# Nanobody substitutions against an anti-sigma factor antagonist

The target is an anti-sigma factor antagonist from Virgisporangium.

Target sequence: MTDDEAFWELVVDRQPEHTVLRVTGDLDLETAPRLLAGVEPHLVASDESLIIDLSALSFIDSSGLSALIRINQRVAATGRRLTIIAPAPQVAKAFEITGLDQILPFHPAA

Starting nanobody, numbered sequentially along the chain: DVQLQESGGGLVQAGGSLRLSCAASGSISDVGVYGWWRQAPGKEREFVARILGDVLLDLADSVKGRFTISIDSAENTLALQMNRLKPEDTAVYYCFAFGRGAYWGQGTQVTVSS

The predicted pose of the binder on its target:
Amino acid sequence: MTDDEAFWELVVDRQPEHTVLRVTGDLDLETAPRLLAGVEPHLVASDESLIIDLSALSFIDSSGLSALIRINQRVAATGRRLTIIAPAPQVAKAFEITGLDQILPFHPAA
Amino acid sequence: DVQLQESGGGLVQAGGSLRLSCAASGSISDVGVYGWWRQAPGKEREFVARILGDVLLDLADSVKGRFTISIDSAENTLALQMNRLKPEDTAVYYCFAFGRGAYWGQGTQVTVSS
């Protein structure tokens, strides 16, 4: 078994003005609950901006898209800002095909 | 795999109503993205309405207040209620679903006469 087969990771990087949640691997039915659980403390316990970094994402399906939409709605309900760092082009296609790139707050190029 | 089949299109006078239906071969789930797009002759396919499970995500500005997207779980169908139709709504309407990939229906023609 190679390392490229089973890897999923959520890394949390807290900074004074924002928290970055970086997702590696697949975001799907099995892993979407892990992302939602990882975001929850940052919705309840703090006021900082949230960044979800998808740049290392390997795959996303409708379960993953649903989780991002729900996170976006919850962050907006608190009056805070969410920023999403786009995945690589092959994964980004899921957002383009569904048109969710028009709804979700992707970070513009710097 | 999901297969989608639209129905309910036809000819209607301006100001009239139509209800489109989309039958899905798989279960419509609360985690799927579903919607309607349309394509008028000589134009690119454009977004009409989008829903996540049974929760509305958005409508195109041109149809807000006139169109309603919904899921009928008893019939396992996605529906588009189109009221106060205008000639500009004339198009082929396509049902769309996204799960692990994108699925499109064959399309149903809606023609609105003045």

All structures here are predictions, and every binding outcome is inferred from them rather than measured.

## Loop contacts around target Thr98 and Ser62

Problem: The starting nanobody is the first working design. Its Arg50 hydrogen-bonds to the backbone of target Thr98, Leu57 touches target Ile69, and Phe98 nestles among target Asp61, Ser62, Leu65, Ala94 and Thr98. What follows from Arg50 to Ser and Leu57 to Tyr in CDR2, plus Phe98 to Leu in CDR3?

Solution: The mutant is a far poorer predicted binder, with no reliable placement on the target. No single substitution can be blamed.

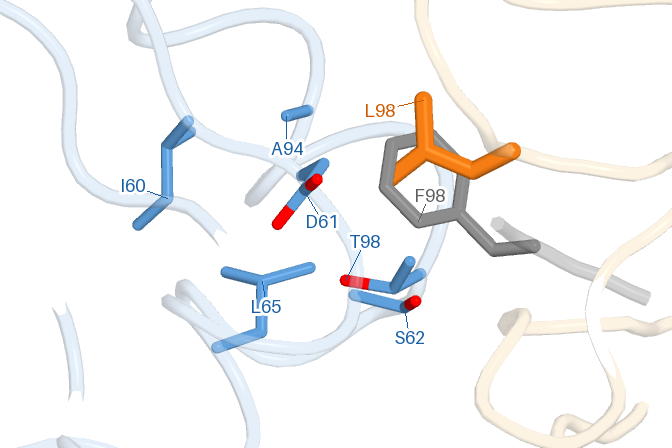
Phe98 to Leu near target Leu65 and Ala94, with the old side chain gray, the new one orange and target residues blue. The close-ups each come from a single predicted structure, whose polar contacts are dashed; only those that persist from model to model count as bonds in the text.

Problem: Binder Arg50 also rests against target Thr98 and Gly99. What does Arg50 to Tyr do alone?

Solution: It gives a far poorer predicted binder that cannot be confidently placed. A rigid ring probably cannot reproduce arginine's flexible reach to the target backbone.

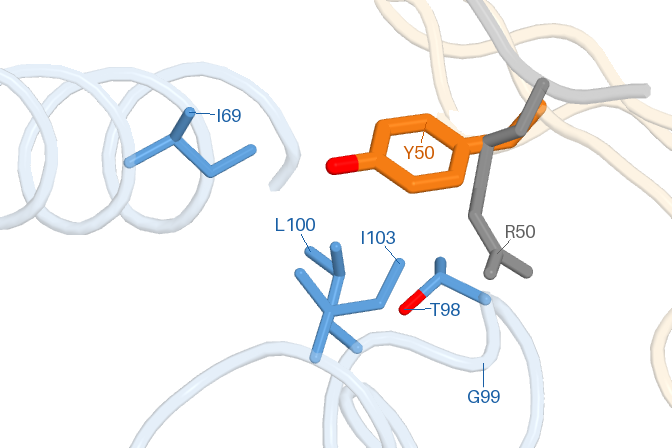
Arg50 to Tyr near target Thr98 and Gly99.

Problem: Binder Val33 in CDR1 touches target Thr98. In CDR3, Gly99 shares a backbone hydrogen bond with target Ser62, and Ala102 grazes target Ile97. How do Val33 to Leu, Gly99 to Phe and Ala102 to Ser fare?

Solution: Predicted binding is about the same, so the working design stays. Leu33 adds target Leu100, Ser102 settles against target Ile97, and Phe99 keeps the backbone bond. Binder Asp58 loses target Ile103, perhaps offsetting the gains.

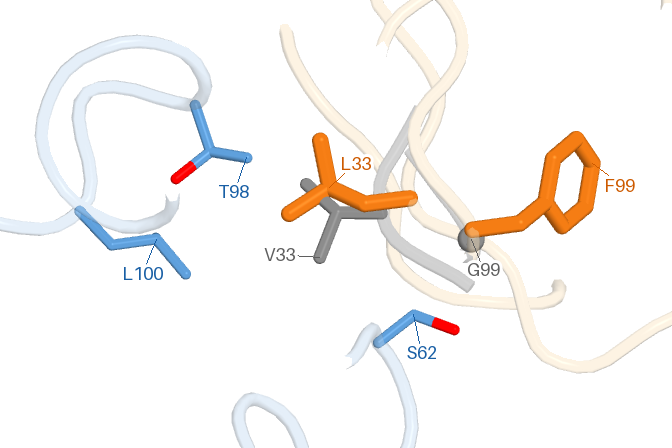
Val33 to Leu and Gly99 to Phe with target Ser62, Thr98 and Leu100.

Problem: Binder Asp30 skims target Ser66 and Arg70, and Asp58 meets target Ile103. Arg100 in CDR3 lies against target Phe59 and forms a salt bridge with target Asp61. What about Asp30 to Glu, Asp58 to Phe and Arg100 to His?

Solution: A far poorer predicted binder results, its position uncertain. Losing the salt bridge may contribute, since histidine is mostly uncharged.

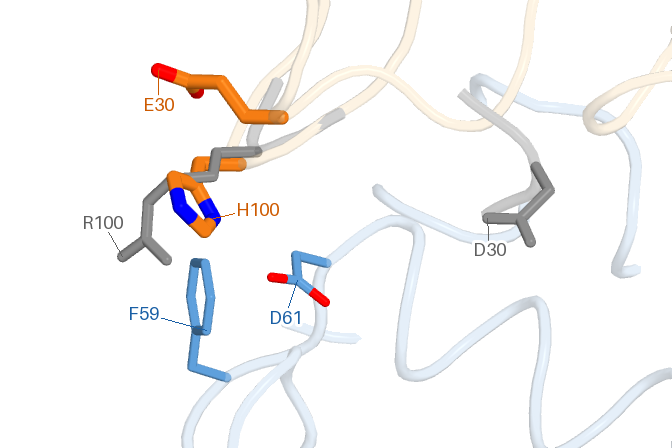
Arg100 to His and Asp30 to Glu, with target Phe59 and Asp61.

Problem: Binder Val31 and Gly99 make backbone hydrogen bonds to target Ser62, while Leu52 covers target Ser66 and Ile69. What comes of Val31 to Ile, Leu52 to Gln and Gly99 to Ile?

Solution: This is a poorer predicted binder. Ile31 trades its bond for contact with target Ser63. Gln52 and Ile99 both bond to target Ser62, but Gln52 leaves target Ile69. The new polar contacts may not repay the lost hydrophobic one.

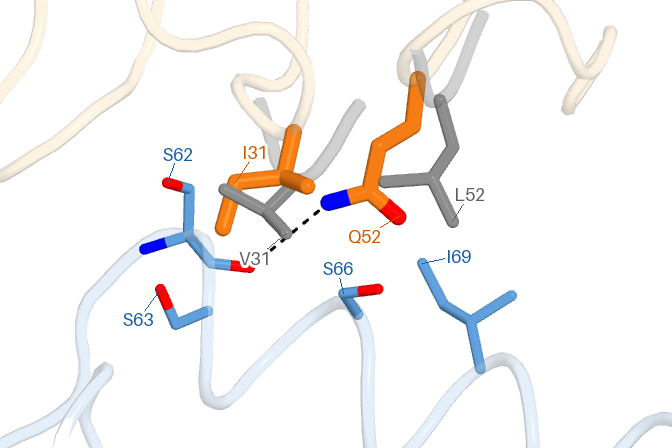
Leu52 to Gln and Val31 to Ile near target Ser62, Ser63 and Ile69.

## The pocket at target Leu65 and its rim

Problem: Binder Phe98 sits between target Leu65 and Ala94. How does Phe98 to Gln fare alone?

Solution: The mutant is a far poorer predicted binder and has no dependable fit. A polar amide likely cannot replace a large ring in this partly hydrophobic pocket.

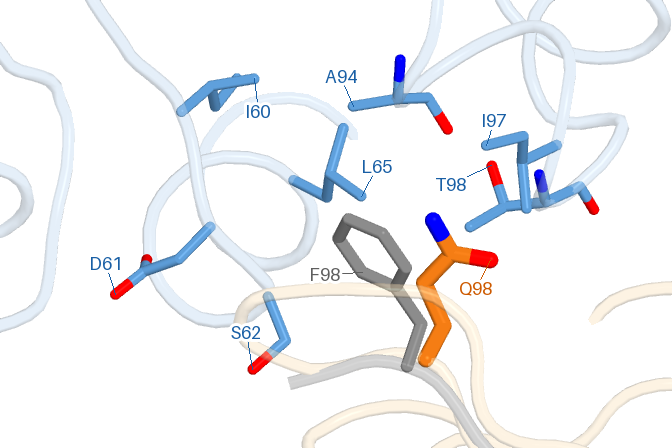
Phe98 to Gln, overlaid on the earlier design's pose, near target Leu65 and Ala94.

Problem: Suppose Phe98 to Gln comes with Arg50 to Leu and Leu52 to Tyr, replacing residues that touch target Thr98 and Ile69, respectively. What happens?

Solution: Again the mutant is a far poorer predicted binder, without a trustworthy complex. Gln98 could account for that by itself.

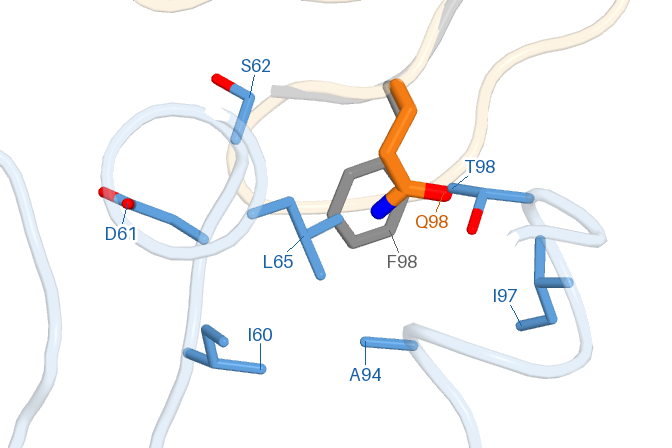
Phe98 to Gln in this mutant, overlaid on the earlier pose, near target Leu65 and Thr98.

Problem: Binder Val31 bonds to target Ser62, Gly32 brushes that serine, and Arg100 pairs with target Asp61. What do Val31 to Thr, Gly32 to Tyr and Arg100 to Leu produce?

Solution: They produce a far poorer predicted binder of uncertain orientation. Crowding by tyrosine and the lost charge are both plausible causes.

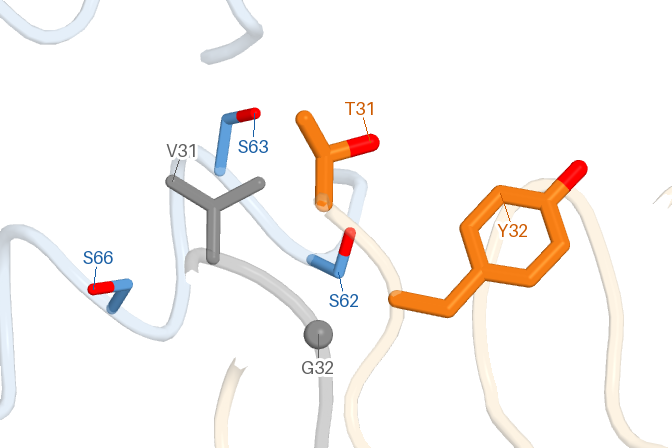
Val31 to Thr and Gly32 to Tyr near target Ser62, Ser63 and Ser66.

Problem: What does Arg100 to Asn alone do, given the arginine's contacts with target Phe59 and Asp61?

Solution: It makes a poorer predicted binder. Asn100 only grazes both residues, apparently too short to pack well and lacking the charge for a salt bridge.

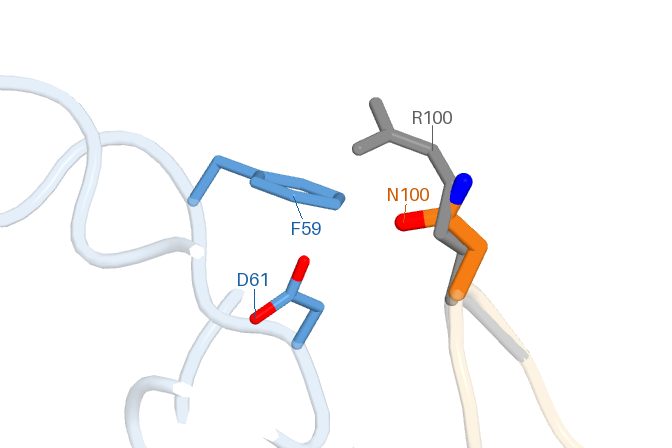
Arg100 to Asn beside target Phe59 and Asp61.

Problem: Binder Phe96 leans on target Ile97 and Thr98, Phe98 fills the pocket, and Arg100 holds target Asp61. What follows Phe96 to Glu, Phe98 to Ile and Arg100 to Pro?

Solution: The result is a far poorer predicted binder with no settled placement. Removing two rings and a positive charge probably strips CDR3 of its main contacts.

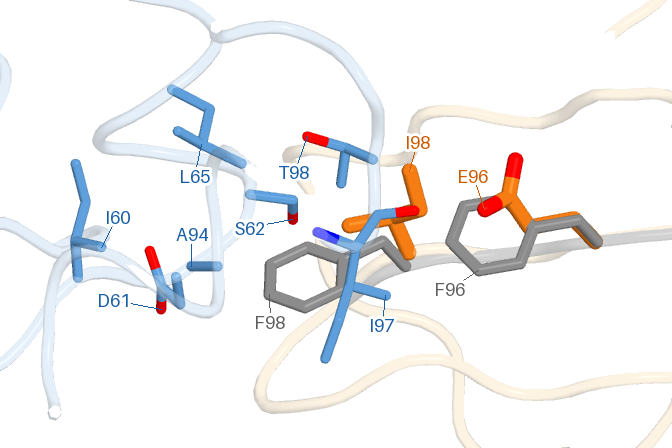
Phe98 to Ile and Phe96 to Glu, overlaid on the earlier pose, near target Leu65, Ile97 and Thr98.

Problem: Phe96 to Trp changes only the ring touching target Ile97 and Thr98. How does it fare?

Solution: Although still aromatic, the mutant is a far poorer predicted binder and cannot be placed reliably. The larger ring may not fit.

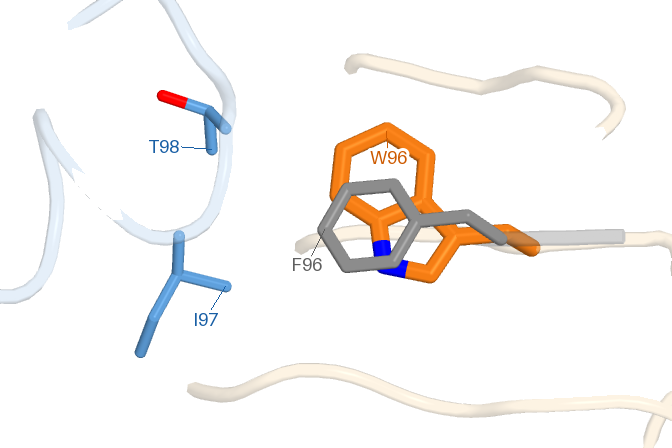
Phe96 to Trp beside target Ile97 and Thr98.

Problem: Binder Arg50 bonds to target Thr98, Leu52 touches target Ser66 and Ile69, and Phe98 occupies the pocket. What about Arg50 to Leu, Leu52 to Ile and Phe98 to Tyr?

Solution: Together they yield a poorer predicted binder. Ile52 and Tyr98 keep the old contacts, while Leu50 loses the hydrogen bond and meets target Leu100. Among other shifts, binder Arg100 loses its salt bridge and Phe96 leaves target Ile97. The pocket seems to accept tyrosine, so the cost may lie in these surrounding losses.

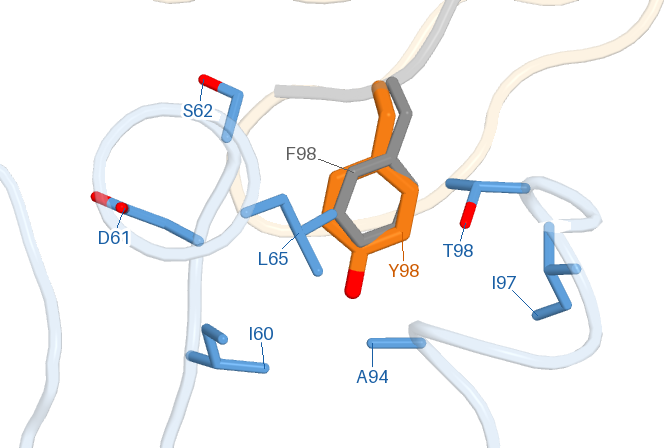
Phe98 to Tyr among target Asp61, Leu65 and Ala94.

Problem: Binder Arg50, Asp58 and Phe98 touch target Thr98, Ile103 and Leu65, respectively. How do Arg50 to Ser, Asp58 to Met and Phe98 to Asn perform?

Solution: This mutant is a far poorer predicted binder, lacking a credible complex. Small polar Asn98 likely shares the shortcomings of Gln98, though its effect is not isolated.

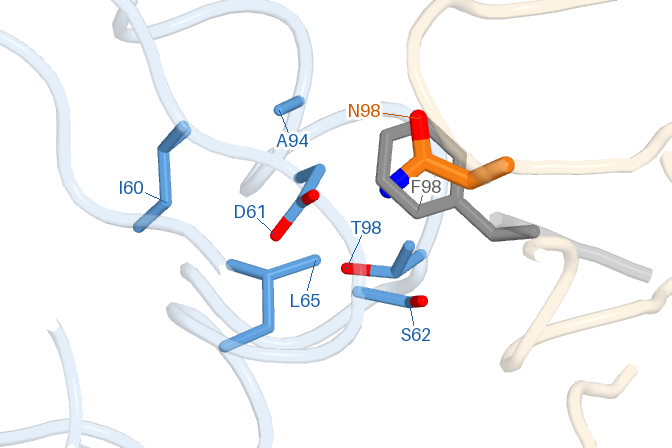
Phe98 to Asn near target Leu65 and Thr98.

Problem: Binder Phe98 also lies against target Asp61 and Ser62. What does Phe98 to Pro do?

Solution: It leaves a far poorer predicted binder with no clear position. Proline probably underfills the pocket and may distort the neighbouring backbone.

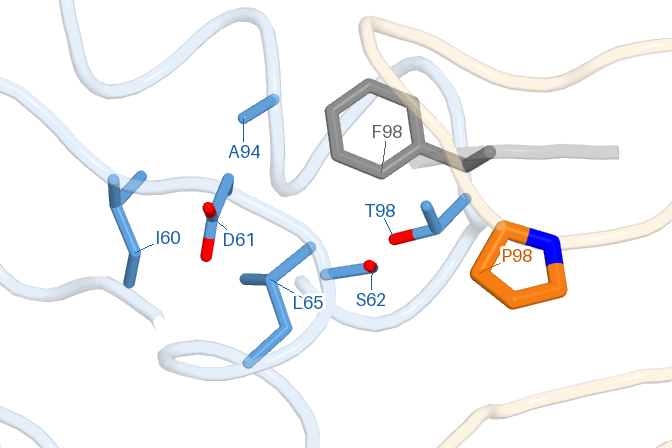
Phe98 to Pro near target Asp61, Ser62 and Leu65.

Problem: Binder Asp30 skims target Arg70, Asp58 touches target Ile103, and Phe98 meets target Leu65. What results from Asp30 to Trp, Asp58 to Ala and Phe98 to Leu?

Solution: A far poorer predicted binder emerges, again without a reliable fit. Hydrophobicity alone may not suffice in the pocket, although both Leu98 mutants carry other substitutions.

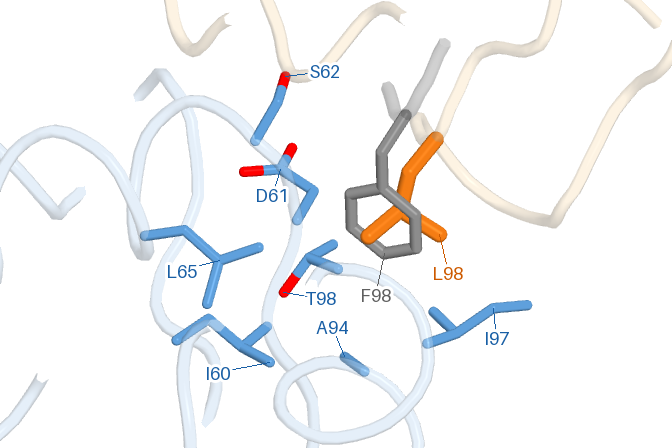
Phe98 to Leu near target Leu65, Ala94 and Ile97.

## CDR1 beside target Ser62 and Thr98

Problem: The working design is still the starting nanobody, whose Val31 and Gly99 bond to target Ser62 and whose Val33 touches target Thr98. What do Val31 to Leu, Val33 to Leu and Gly99 to Phe do?

Solution: The mutant is a better predicted binder and becomes the working design. Leu31 reaches target Leu29, Leu33 adds target Leu100, and both backbone bonds persist, although binder Leu52 and Asp58 lose target Ile69 and Ile103, respectively. Leu33 and Phe99 made little difference alongside Ser102, which suggests that Leu31's hydrophobic reach matters.

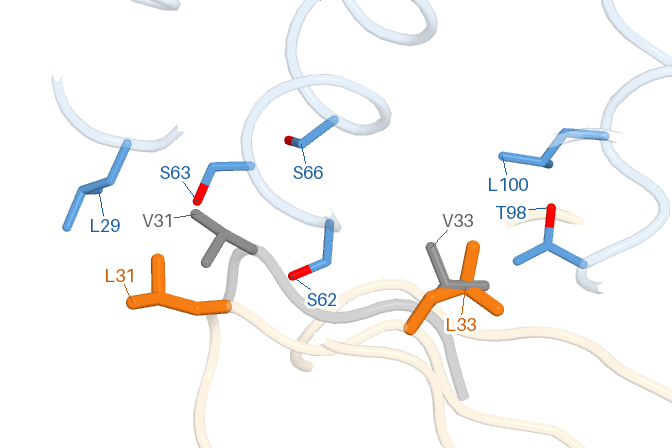
Val33 to Leu and Val31 to Leu with target Leu29, Thr98 and Leu100.

Problem: Binder Leu31 now touches target Leu29, Gly32 brushes target Ser62, and Leu33 spans target Thr98 and Leu100. What follows Leu31 to Val, Gly32 to Ala and Leu33 to Glu?

Solution: This far poorer predicted binder is not kept. Ala32 meets target Ser62 and Leu65, but Val31 loses target Leu29 and its backbone bond, and Glu33 loses target Leu100. Binder Leu57 and Arg100 also lose packing. Shorter reach and a charge beside hydrophobic surface are likely contributors.

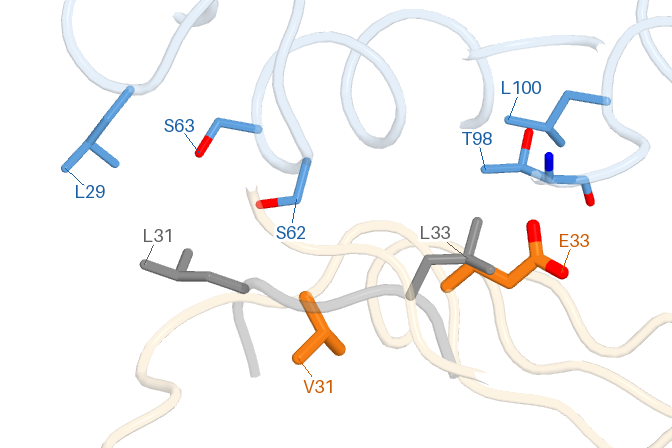
Leu33 to Glu and Leu31 to Val with target Leu29, Thr98 and Leu100.

## CDR2 along the helix bearing target Ile69

Problem: Binder Leu57 rests against target Ile69. How does Leu57 to Thr fare?

Solution: It gives a better predicted binder and is carried forward. Thr57 has no lasting target contact, but binder Leu52 gains target Leu65, Val55 gains target Ser66, and Asp54 forms a salt bridge with target Arg70. The smaller residue may let CDR2 settle differently.

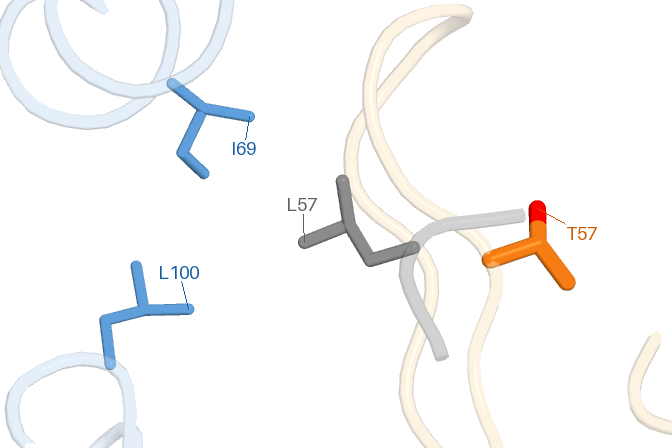
Leu57 to Thr with target Ile69 and Leu100.

## The whole interface

The best design carries Val31 to Leu, Val33 to Leu, Leu57 to Thr and Gly99 to Phe. It is a far better predicted binder than the start, with a confidently modelled interface.

Final sequence: DVQLQESGGGLVQAGGSLRLSCAASGSISDLGLYGWWRQAPGKEREFVARILGDVLTDLADSVKGRFTISIDSAENTLALQMNRLKPEDTAVYYCFAFFRGAYWGQGTQVTVSS

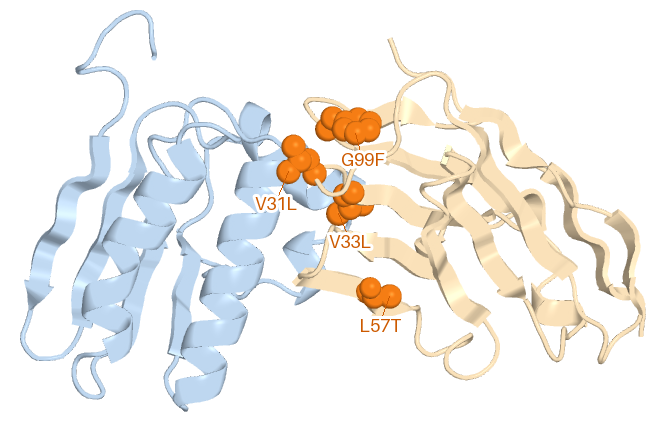
The final complex, with the target pale blue, the binder pale orange and side chains that differ from the start as orange spheres.

The predictions favor an aromatic core in CDR3: Phe98 in the pocket by target Leu65 and Ala94, and Phe96 against target Ile97 and Thr98. Long, positive side chains flank it, with binder Arg50 bonding to the backbone of target Thr98 and Gly99, and binder Arg100 pairing with target Asp61.

Around this core, they favor leucines at binder positions 31 and 33, reaching target Leu29 and Leu100. Binder position 99 bonds to target Ser62 through its backbone, whether it is Gly, Ile or Phe. In CDR2, the smaller Thr57 is preferred, with Leu52, Val55 and Leu56 supplying the packing and Asp54 pairing with target Arg70.

The substitutions to avoid in the binder are a non-aromatic residue at 98, tryptophan at 96, tyrosine at 50, a short neutral residue at 100 and, less certainly, a negative charge at 33.